# Mutating a nanobody against the Pseudomonas tail terminator

The target is the tail terminator from Pseudomonas.

Target sequence: MPKATQLTVALKACLEGIKPSAGYVTEVRQVYGLLETPKDKAPTPYIKLRVADDRRTSTAGIQATRVRTYLIEAFFAKSAAEAELDAVGPDILRALGFGLHPHERALPGLIDQEDEIQIDPCEAGAVLHRVTVTVGVTYVESYQ

Starting nanobody: EVQLVESGGGLVQAGGSLRLSCVASGITSGLIVMAWYRQPPGNERDWVATILLESTDYADSVKGRFTVSRDNAKNTLYLQMNSLEPEDTATYYCWDTVRRIWGQGTLVTVSS

Predicted structure:
């Protein structure tokens, strides 16, 4: 299994754990992976994973350090409260291991000093609110 | 409810071997990212090894002597410990990094 695929599997598993019984505010109903498409009227809130890019940052011999940038999009019904939109970003960051020692994280290469949370409220023409969390994950690939 | 139960600890002479097990119950999606930690008497808990699906990583102090593995059919994490030293004496814990659950620990005592 490619290392990048292993990262995506681990990341998806972390997000699937976001629920009140695990100490989160948000109850994530479903997480959709890179190739999965939410059906019309899928239960909310749900998360859709995307990869924005995967870039090399350095090279040492036959090895390269890469950063994969994930877009983690959470979708809410238009009836959702503003507090729900504000809660999901921190819940996602905590689920990924922000605040943990690197060895305690499911994603040891998580870049936890840089993130972006963008809130796009539902407006004319849209049916769902969207909150996007952008995070990077460092990993090493060997070219042999 | 997910629970982790370690076993296989005990008393062993220096140079000996032990295999620790950590059985997960209440899991339906398998083990994704698991780790071993140890706490020497009177000290802080130290990282030992991590397994992320097929990828493993080890603390320098155990590299080459310890091997982490898993059996997803049994929801079990293993730590094979060879060439044990008295400094390996500790309570060993398994850690589910995704679910953030610690096991109860199993004591390993290495006598000289």

Every structure and binding outcome here is a computed prediction, and nothing has been measured.

## Design 1: L52Q and T97V

The starting nanobody is the first reference for comparison. L52Q replaces Leu52 in its CDR2 loop, which rests against target Gln6, and T97V replaces Thr97 in CDR3, which touches target Glu104, Arg105 and Ala106.

Predicted binding is greatly reduced, and the reference stays. The model cannot place this nanobody reliably, so there are no new contacts to read. Either the added polarity at 52 or the lost hydroxyl at 97 could be responsible.

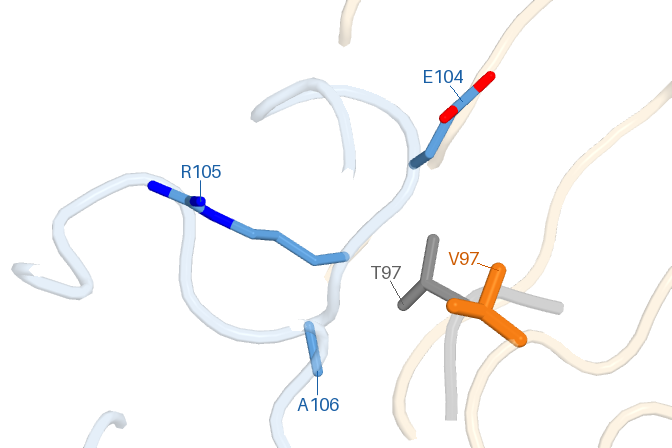
T97V beside target Glu104, Arg105 and Ala106, with the old side chain in gray, the new one in orange and the target residues in blue. Only one of the repeated predictions is pictured each time, with dashes for its possible hydrogen bonds; the discussion ignores those that don't recur across predictions.

## Design 2: L53H

L53H puts an imidazole ring in place of CDR2 Leu53, which lies against Gln6 and Val9 on a target helix.

The design underperforms in silico and is dropped. His53 touches only target Met1. Binder Glu54 loses its packing with Met1 and its backbone hydrogen bond to Gln6, while binder Arg100 loses its bond to the backbone of target Ala95. A flat, polar ring probably suits the surface around Val9 less well than an aliphatic side chain.

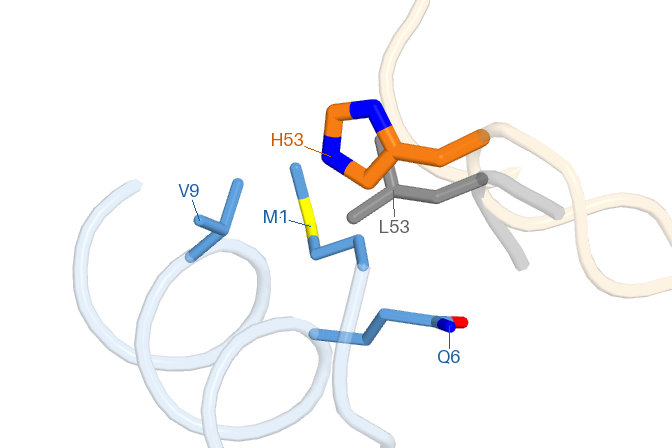
L53H with target Met1, Gln6 and Val9.

## Design 3: V98E

Val98 in CDR3 sits against target Ala13 and Cys14, farther along the same helix. V98E gives it a longer, negatively charged side chain.

Predicted binding falls sharply, so valine stays. No dependable complex emerges, but a plausible reason is that a carboxylate would have to shed water against these small, largely nonpolar residues, neither of which can offset its charge.

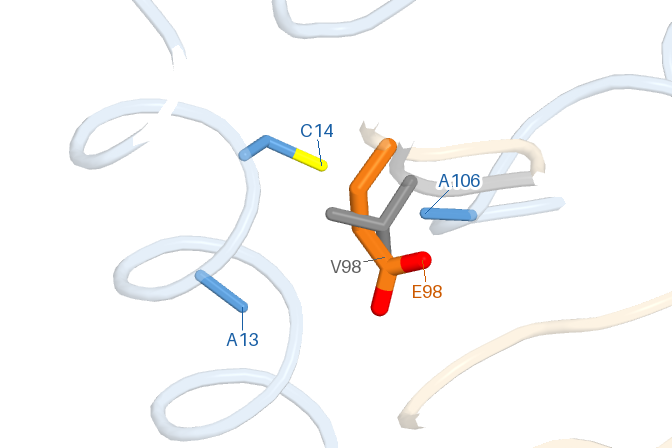
V98E with target Ala13, Cys14 and Ala106.

## Design 4: V33D and R100I

V33D puts an acid at CDR1 Val33, which touches target Ala106. R100I replaces CDR3 Arg100, which hydrogen-bonds to the backbone of target Arg94 and Ala95 and leans on target Leu100, while lying near the positive charge of Arg94.

This pair underperforms badly in silico and is discarded. Its position on the target is uncertain. Aspartate may be poorly tolerated beside a methyl group, and isoleucine cannot donate side-chain hydrogen bonds, but the two effects cannot be separated.

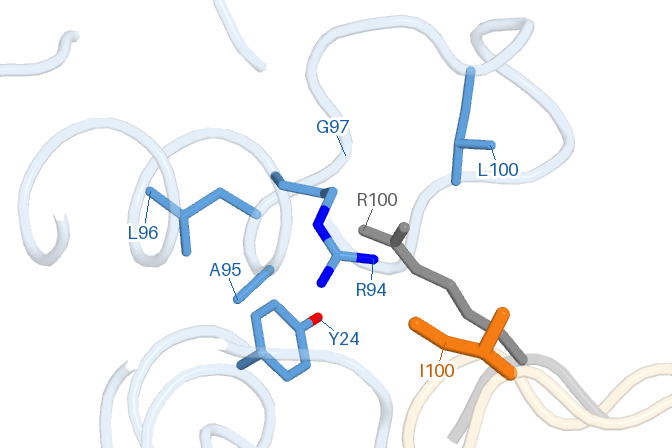
R100I, overlaid on the reference pose, with target Arg94, Ala95 and Leu100.

## Design 5: L53I and S55T

Both mutations introduce beta-branched side chains into CDR2. L53I replaces the leucine touching target Gln6 and Val9, and S55T replaces a serine that hydrogen-bonds to Gln6.

Predicted binding is improved, and this design becomes the reference. Ile53 keeps the leucine's partners and also reaches target Met1. Thr55 retains the bond to Gln6 and engages it through its backbone too. Elsewhere, binder Arg100 no longer sits close to the like charge of target Arg94. Branching may steady the loop against the helix, though neither mutation can be credited alone.

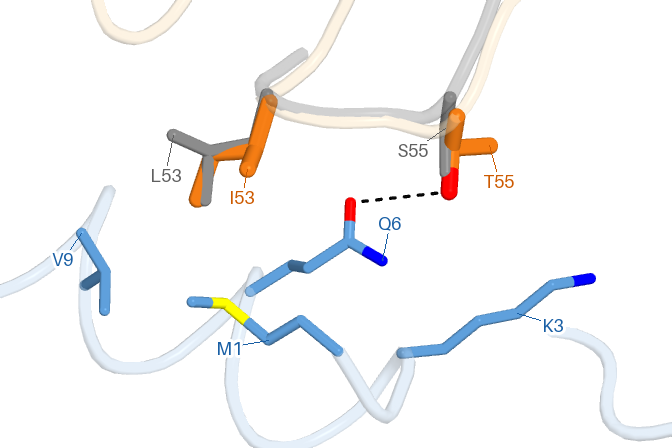
L53I and S55T with target Met1, Lys3, Gln6 and Val9.

## Design 6: V33I

V33I adds a single carbon to CDR1 Val33, which contacts Ala106 in a target loop.

The result is a large reduction in predicted binding, and valine is kept. Ile33 touches target Ala10 as well as Ala106, but target Glu104 loses its backbone hydrogen bond with binder Tyr37 and its contact with binder Thr97. The extra bulk may wedge the surfaces apart, so that a local gain costs more elsewhere.

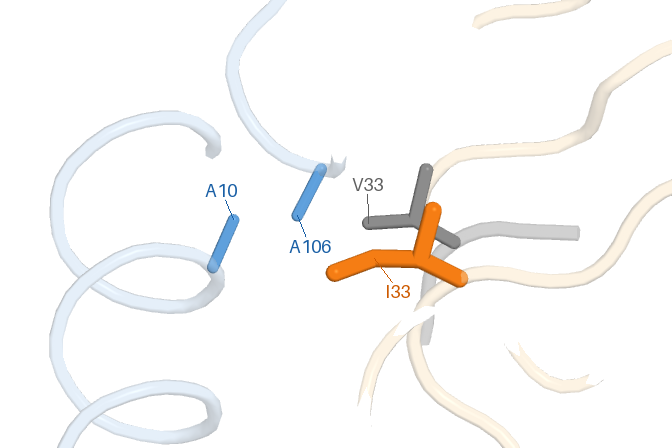
V33I with target Ala10 and Ala106.

## Design 7: T55R

Thr55 in CDR2 hydrogen-bonds to target Gln6 through its side chain and backbone. T55R substitutes a long, positively charged residue.

In silico, the design falls far below the reference, which stands. The model finds no convincing placement for it. Arginine probably cannot reproduce the short reach of a serine or threonine hydroxyl, and nearby target Lys3 may repel it.

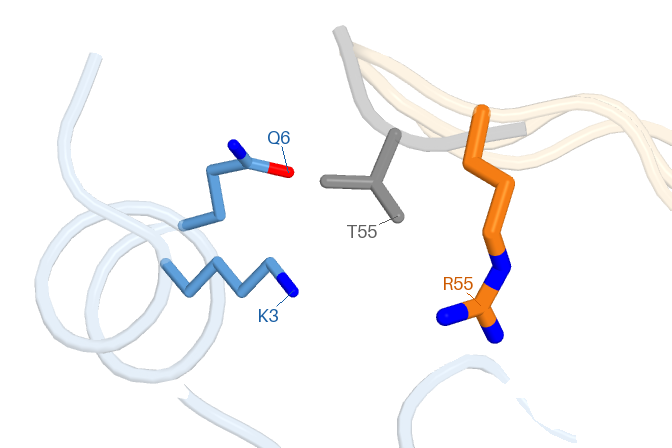
T55R with target Lys3 and Gln6.

## Design 8: I53L and T97M

I53L restores leucine where CDR2 Ile53 meets target Met1, Gln6 and Val9. T97M lengthens the CDR3 residue lying against target Glu104, Arg105 and Ala106.

Predicted binding is reduced, and neither mutation is kept. Leu53 no longer reaches Met1. Met97 has the same partners as threonine, yet binder Tyr37 loses its bond to the Glu104 backbone and binder Trp95 stops packing against that residue. Methionine may crowd the target loop, although the reversion at 53 could also contribute.

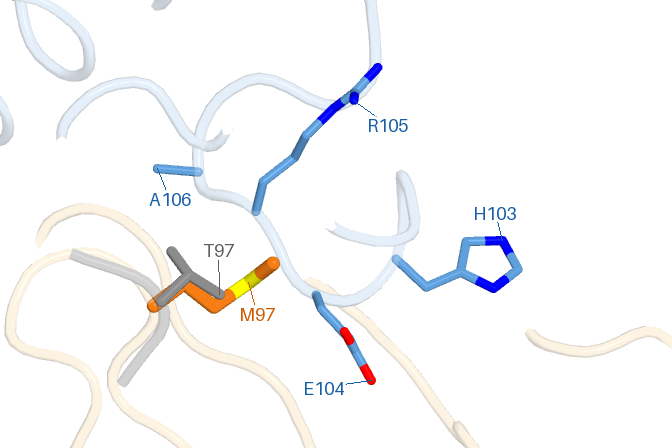
T97M with target His103, Glu104, Arg105 and Ala106.

## Design 9: L52Q and T97W

L52Q again puts an amide at the CDR2 leucine beside target Gln6. T97W places an indole where CDR3 Thr97 meets target Glu104, Arg105 and Ala106.

The design underperforms by a wide margin in silico and is set aside. No trustworthy pose results. Tryptophan may be too large here, but L52Q is shared with Design 1 and could account for both outcomes.

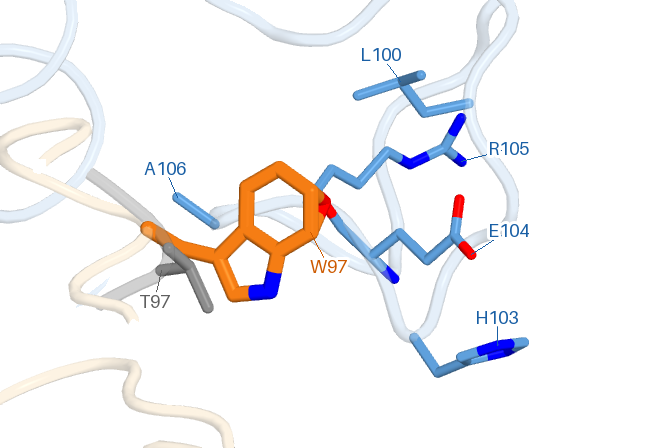
T97W with target Leu100 and His103 through Ala106.

## Design 10: L52P and W95L

L52P replaces the same leucine next to target Gln6 with proline. W95L shrinks CDR3 Trp95, which lies against target Glu104 and hydrogen-bonds to its backbone.

Predicted binding is much reduced, leaving the reference in place. Pro52 only grazes Gln6, binder Thr55 loses its hydrogen bonds to that residue, and binder Ile32 parts from target Ala10. Leu95 still touches Glu104 but makes no hydrogen bond. Proline may distort CDR2, and losing the indole NH may add to the cost.

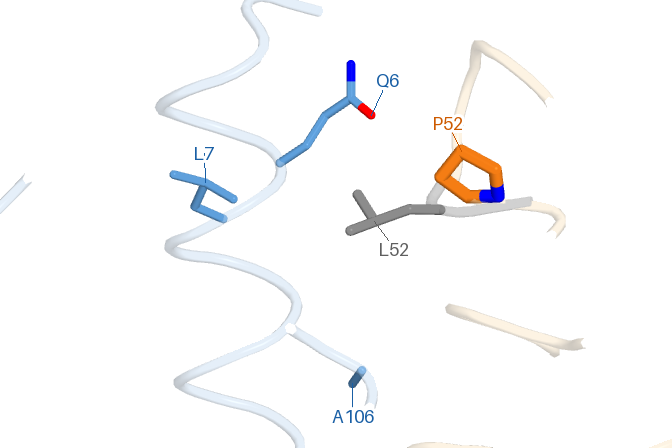
L52P with target Gln6, Leu7 and Ala106.

## Design 11: L52Q and R100W

Here L52Q, at the contact with target Gln6, is paired with R100W. The binder's Arg100 bonds to the backbone of target Arg94 and Ala95 and touches target Leu100.

A steep drop in predicted binding rules the pair out, and the complex is too uncertain to inspect. Every design containing L52Q has fared this way, which casts suspicion on glutamine, but it has always come with another mutation.

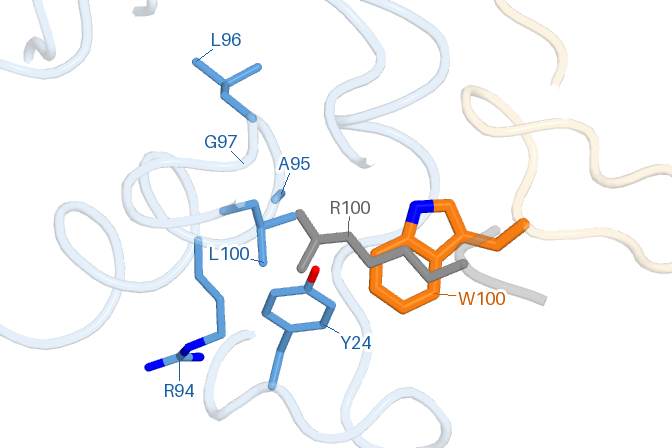
R100W with target Tyr24, Arg94, Ala95 and Leu100.

## Design 12: E54Q

Glu54 in CDR2 rests on target Met1, hydrogen-bonds to that residue's backbone, and uses its own backbone to bond with target Gln6. E54Q swaps its carboxylate for an amide.

Predicted binding is essentially unchanged, and the reference keeps glutamate. Gln54 makes the same contacts, suggesting that shape and hydrogen bonding matter more here than negative charge.

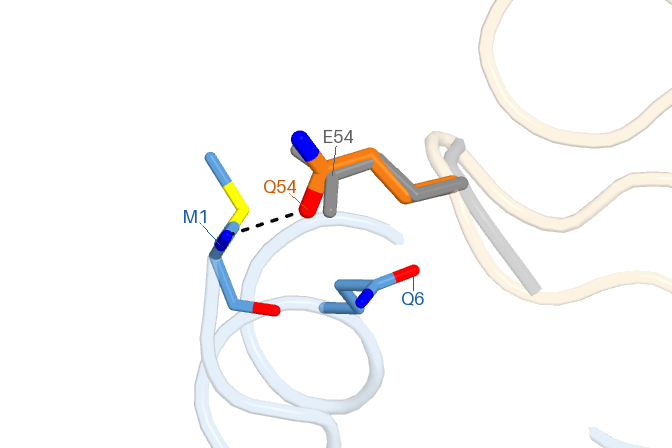
E54Q with target Met1 and Gln6.

## Design 13: L52R and I53F

L52R and I53F enlarge neighboring CDR2 residues. In the reference, Leu52 touches target Gln6, and Ile53 touches target Met1, Gln6 and Val9.

This design strongly underperforms in silico and is not carried forward. Arg52 reaches the backbone of target Pro102 and Arg105 with hydrogen bonds and lies against Pro108, while Phe53 adds target Ala10 to the isoleucine's partners. However, binder Ile32 loses Ala10, binder Glu54 loses its bond to Met1, and binder Tyr37 trades its bond to target Glu104 for packing. The larger residues may make their new contacts by shifting the interface out of a better fit.

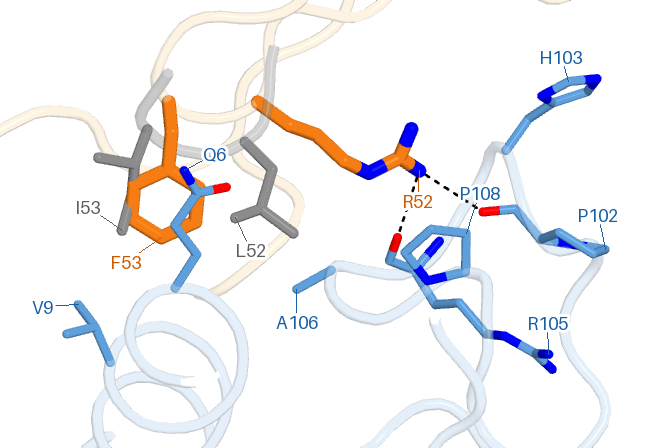
L52R and I53F with target Gln6, Val9, Pro102, Arg105 and Pro108.

## Design 14: I53S

I53S puts a small, polar residue where CDR2 Ile53 covers target Met1, Gln6 and Val9.

Predicted binding is severely reduced, so isoleucine remains. The model settles on no reliable arrangement. Serine probably leaves the hydrophobic side chains of Met1 and Val9 uncovered, which agrees with the result for histidine in pointing to a need for nonpolar packing.

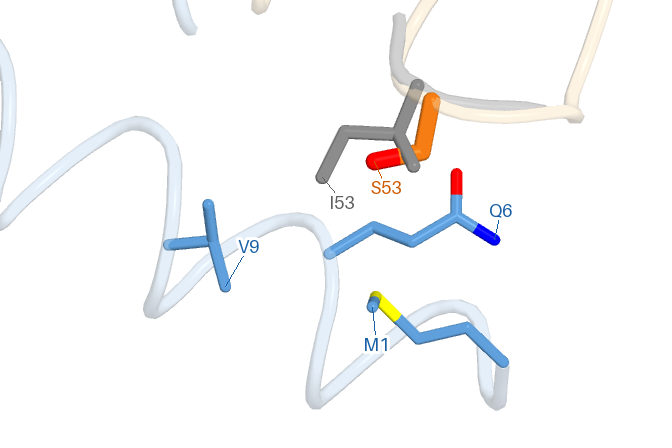
I53S with target Met1, Gln6 and Val9.

## Design 15: E54L and R100I

Two charged binder residues become hydrophobic. E54L replaces the CDR2 glutamate that engages target Met1 and Gln6, and R100I replaces the CDR3 arginine that engages target Arg94, Ala95 and Leu100.

The reference far outperforms this design in silico and is retained. The new contacts cannot be assigned with confidence. Both mutations remove side chains that hydrogen-bond to the target backbone, and either loss could explain the result.

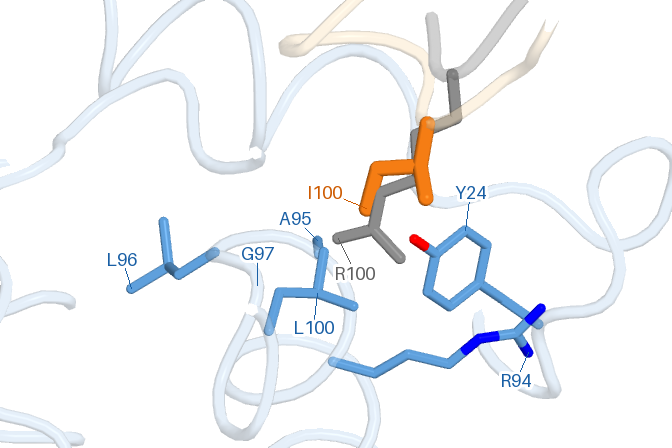
R100I with target Tyr24, Arg94, Ala95 and Leu100.

## Design 16: T97A

T97A trims CDR3 Thr97, which contacts target Glu104, Arg105 and Ala106, to a methyl side chain.

The design outperforms the reference in silico and takes its place. Ala97 touches only Ala106, while binder Leu52 gains a contact with target Ala10. A smaller residue may let the nanobody settle closer to the target. That would fit the poorer results with valine, methionine and tryptophan here, although each came with a second mutation.

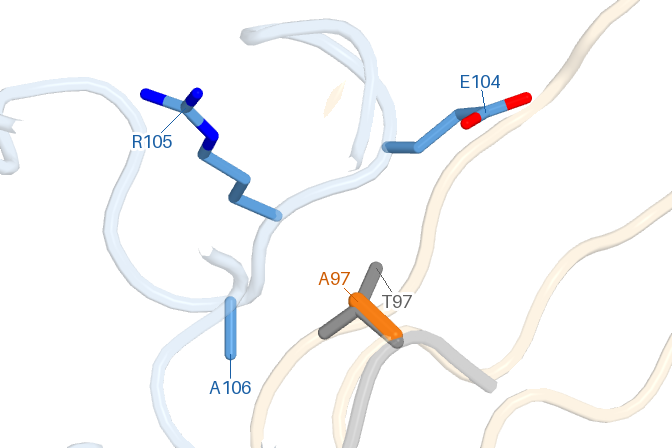
T97A with target Glu104, Arg105 and Ala106.

## Design 17: W95Y and R100E

W95Y changes the CDR3 aromatic residue that lies against target Glu104 and bonds to its backbone. R100E reverses the charge of the binder arginine that bonds to target Arg94 and Ala95 and touches target Leu100.

Predicted binding is reduced, and neither mutation is adopted. Tyr95 preserves the packing and hydrogen bond with Glu104. Glu100 still touches Leu100 but loses the backbone bonds, as expected of a carboxylate, which cannot donate to carbonyl oxygens. That loss is the likelier cause, though tyrosine is not tested alone.

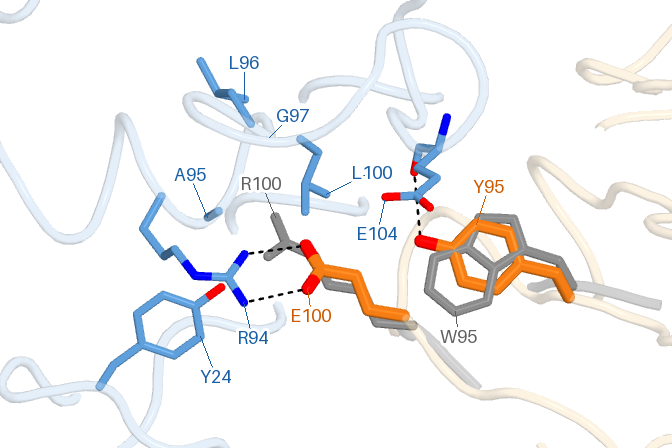
W95Y and R100E with target Arg94, Ala95, Leu100 and Glu104.

## The final nanobody: L53I, S55T and T97A

Design 16 is the best overall, carrying L53I, S55T and T97A. Its predicted binding is greatly improved over the starting nanobody, and its interface is modelled with confidence.

Final sequence: EVQLVESGGGLVQAGGSLRLSCVASGITSGLIVMAWYRQPPGNERDWVATILIETTDYADSVKGRFTVSRDNAKNTLYLQMNSLEPEDTATYYCWDAVRRIWGQGTLVTVSS

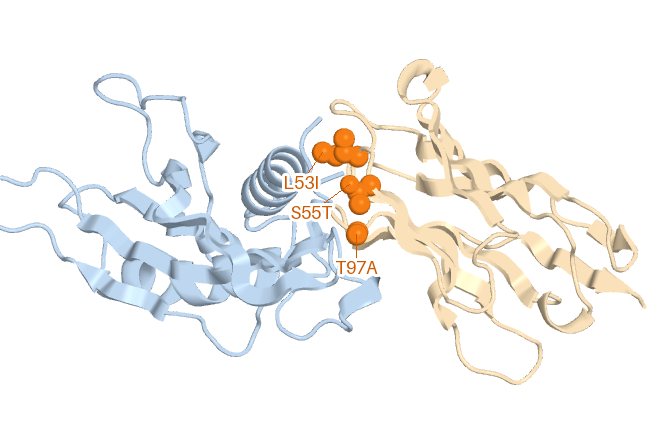
The final complex, with the target in pale blue, the nanobody in pale orange and the side chains that differ from the start as orange spheres.

## What this target wants from a binder

Along the target's N-terminal helix, the predictions favor medium-sized aliphatic side chains: binder Ile32 against Ala10, Leu52 against Gln6 and Ala10, Ile53 against Gln6, Val9 and nearby Met1, and Val98 against Ala13 and Cys14. Target Gln6 also takes hydrogen bonds from binder Thr55 and the backbone of binder position 54, where glutamate and glutamine serve about equally.

Around target His103 to Ala106, they favor aromatic residues alongside small ones. The binder's framework Trp47 rests on His103, framework Tyr37 and CDR3 Trp95 hydrogen-bond to the target backbone, and compact Val33 and Ala97 meet Ala106. Binder Arg100 supplies a long hydrogen-bond donor for the backbone of target Arg94 and Ala95. Every design replacing binder Arg100 or Leu52 underperforms in silico, although neither is ever mutated alone.

The predictions disfavor extra bulk at binder position 33 and probably 97, polar residues at 53, arginine at 55 and glutamate at 98. They favor a close fit that preserves the hydrogen bonds to the target backbone over larger side chains that gain contacts at the expense of those bonds.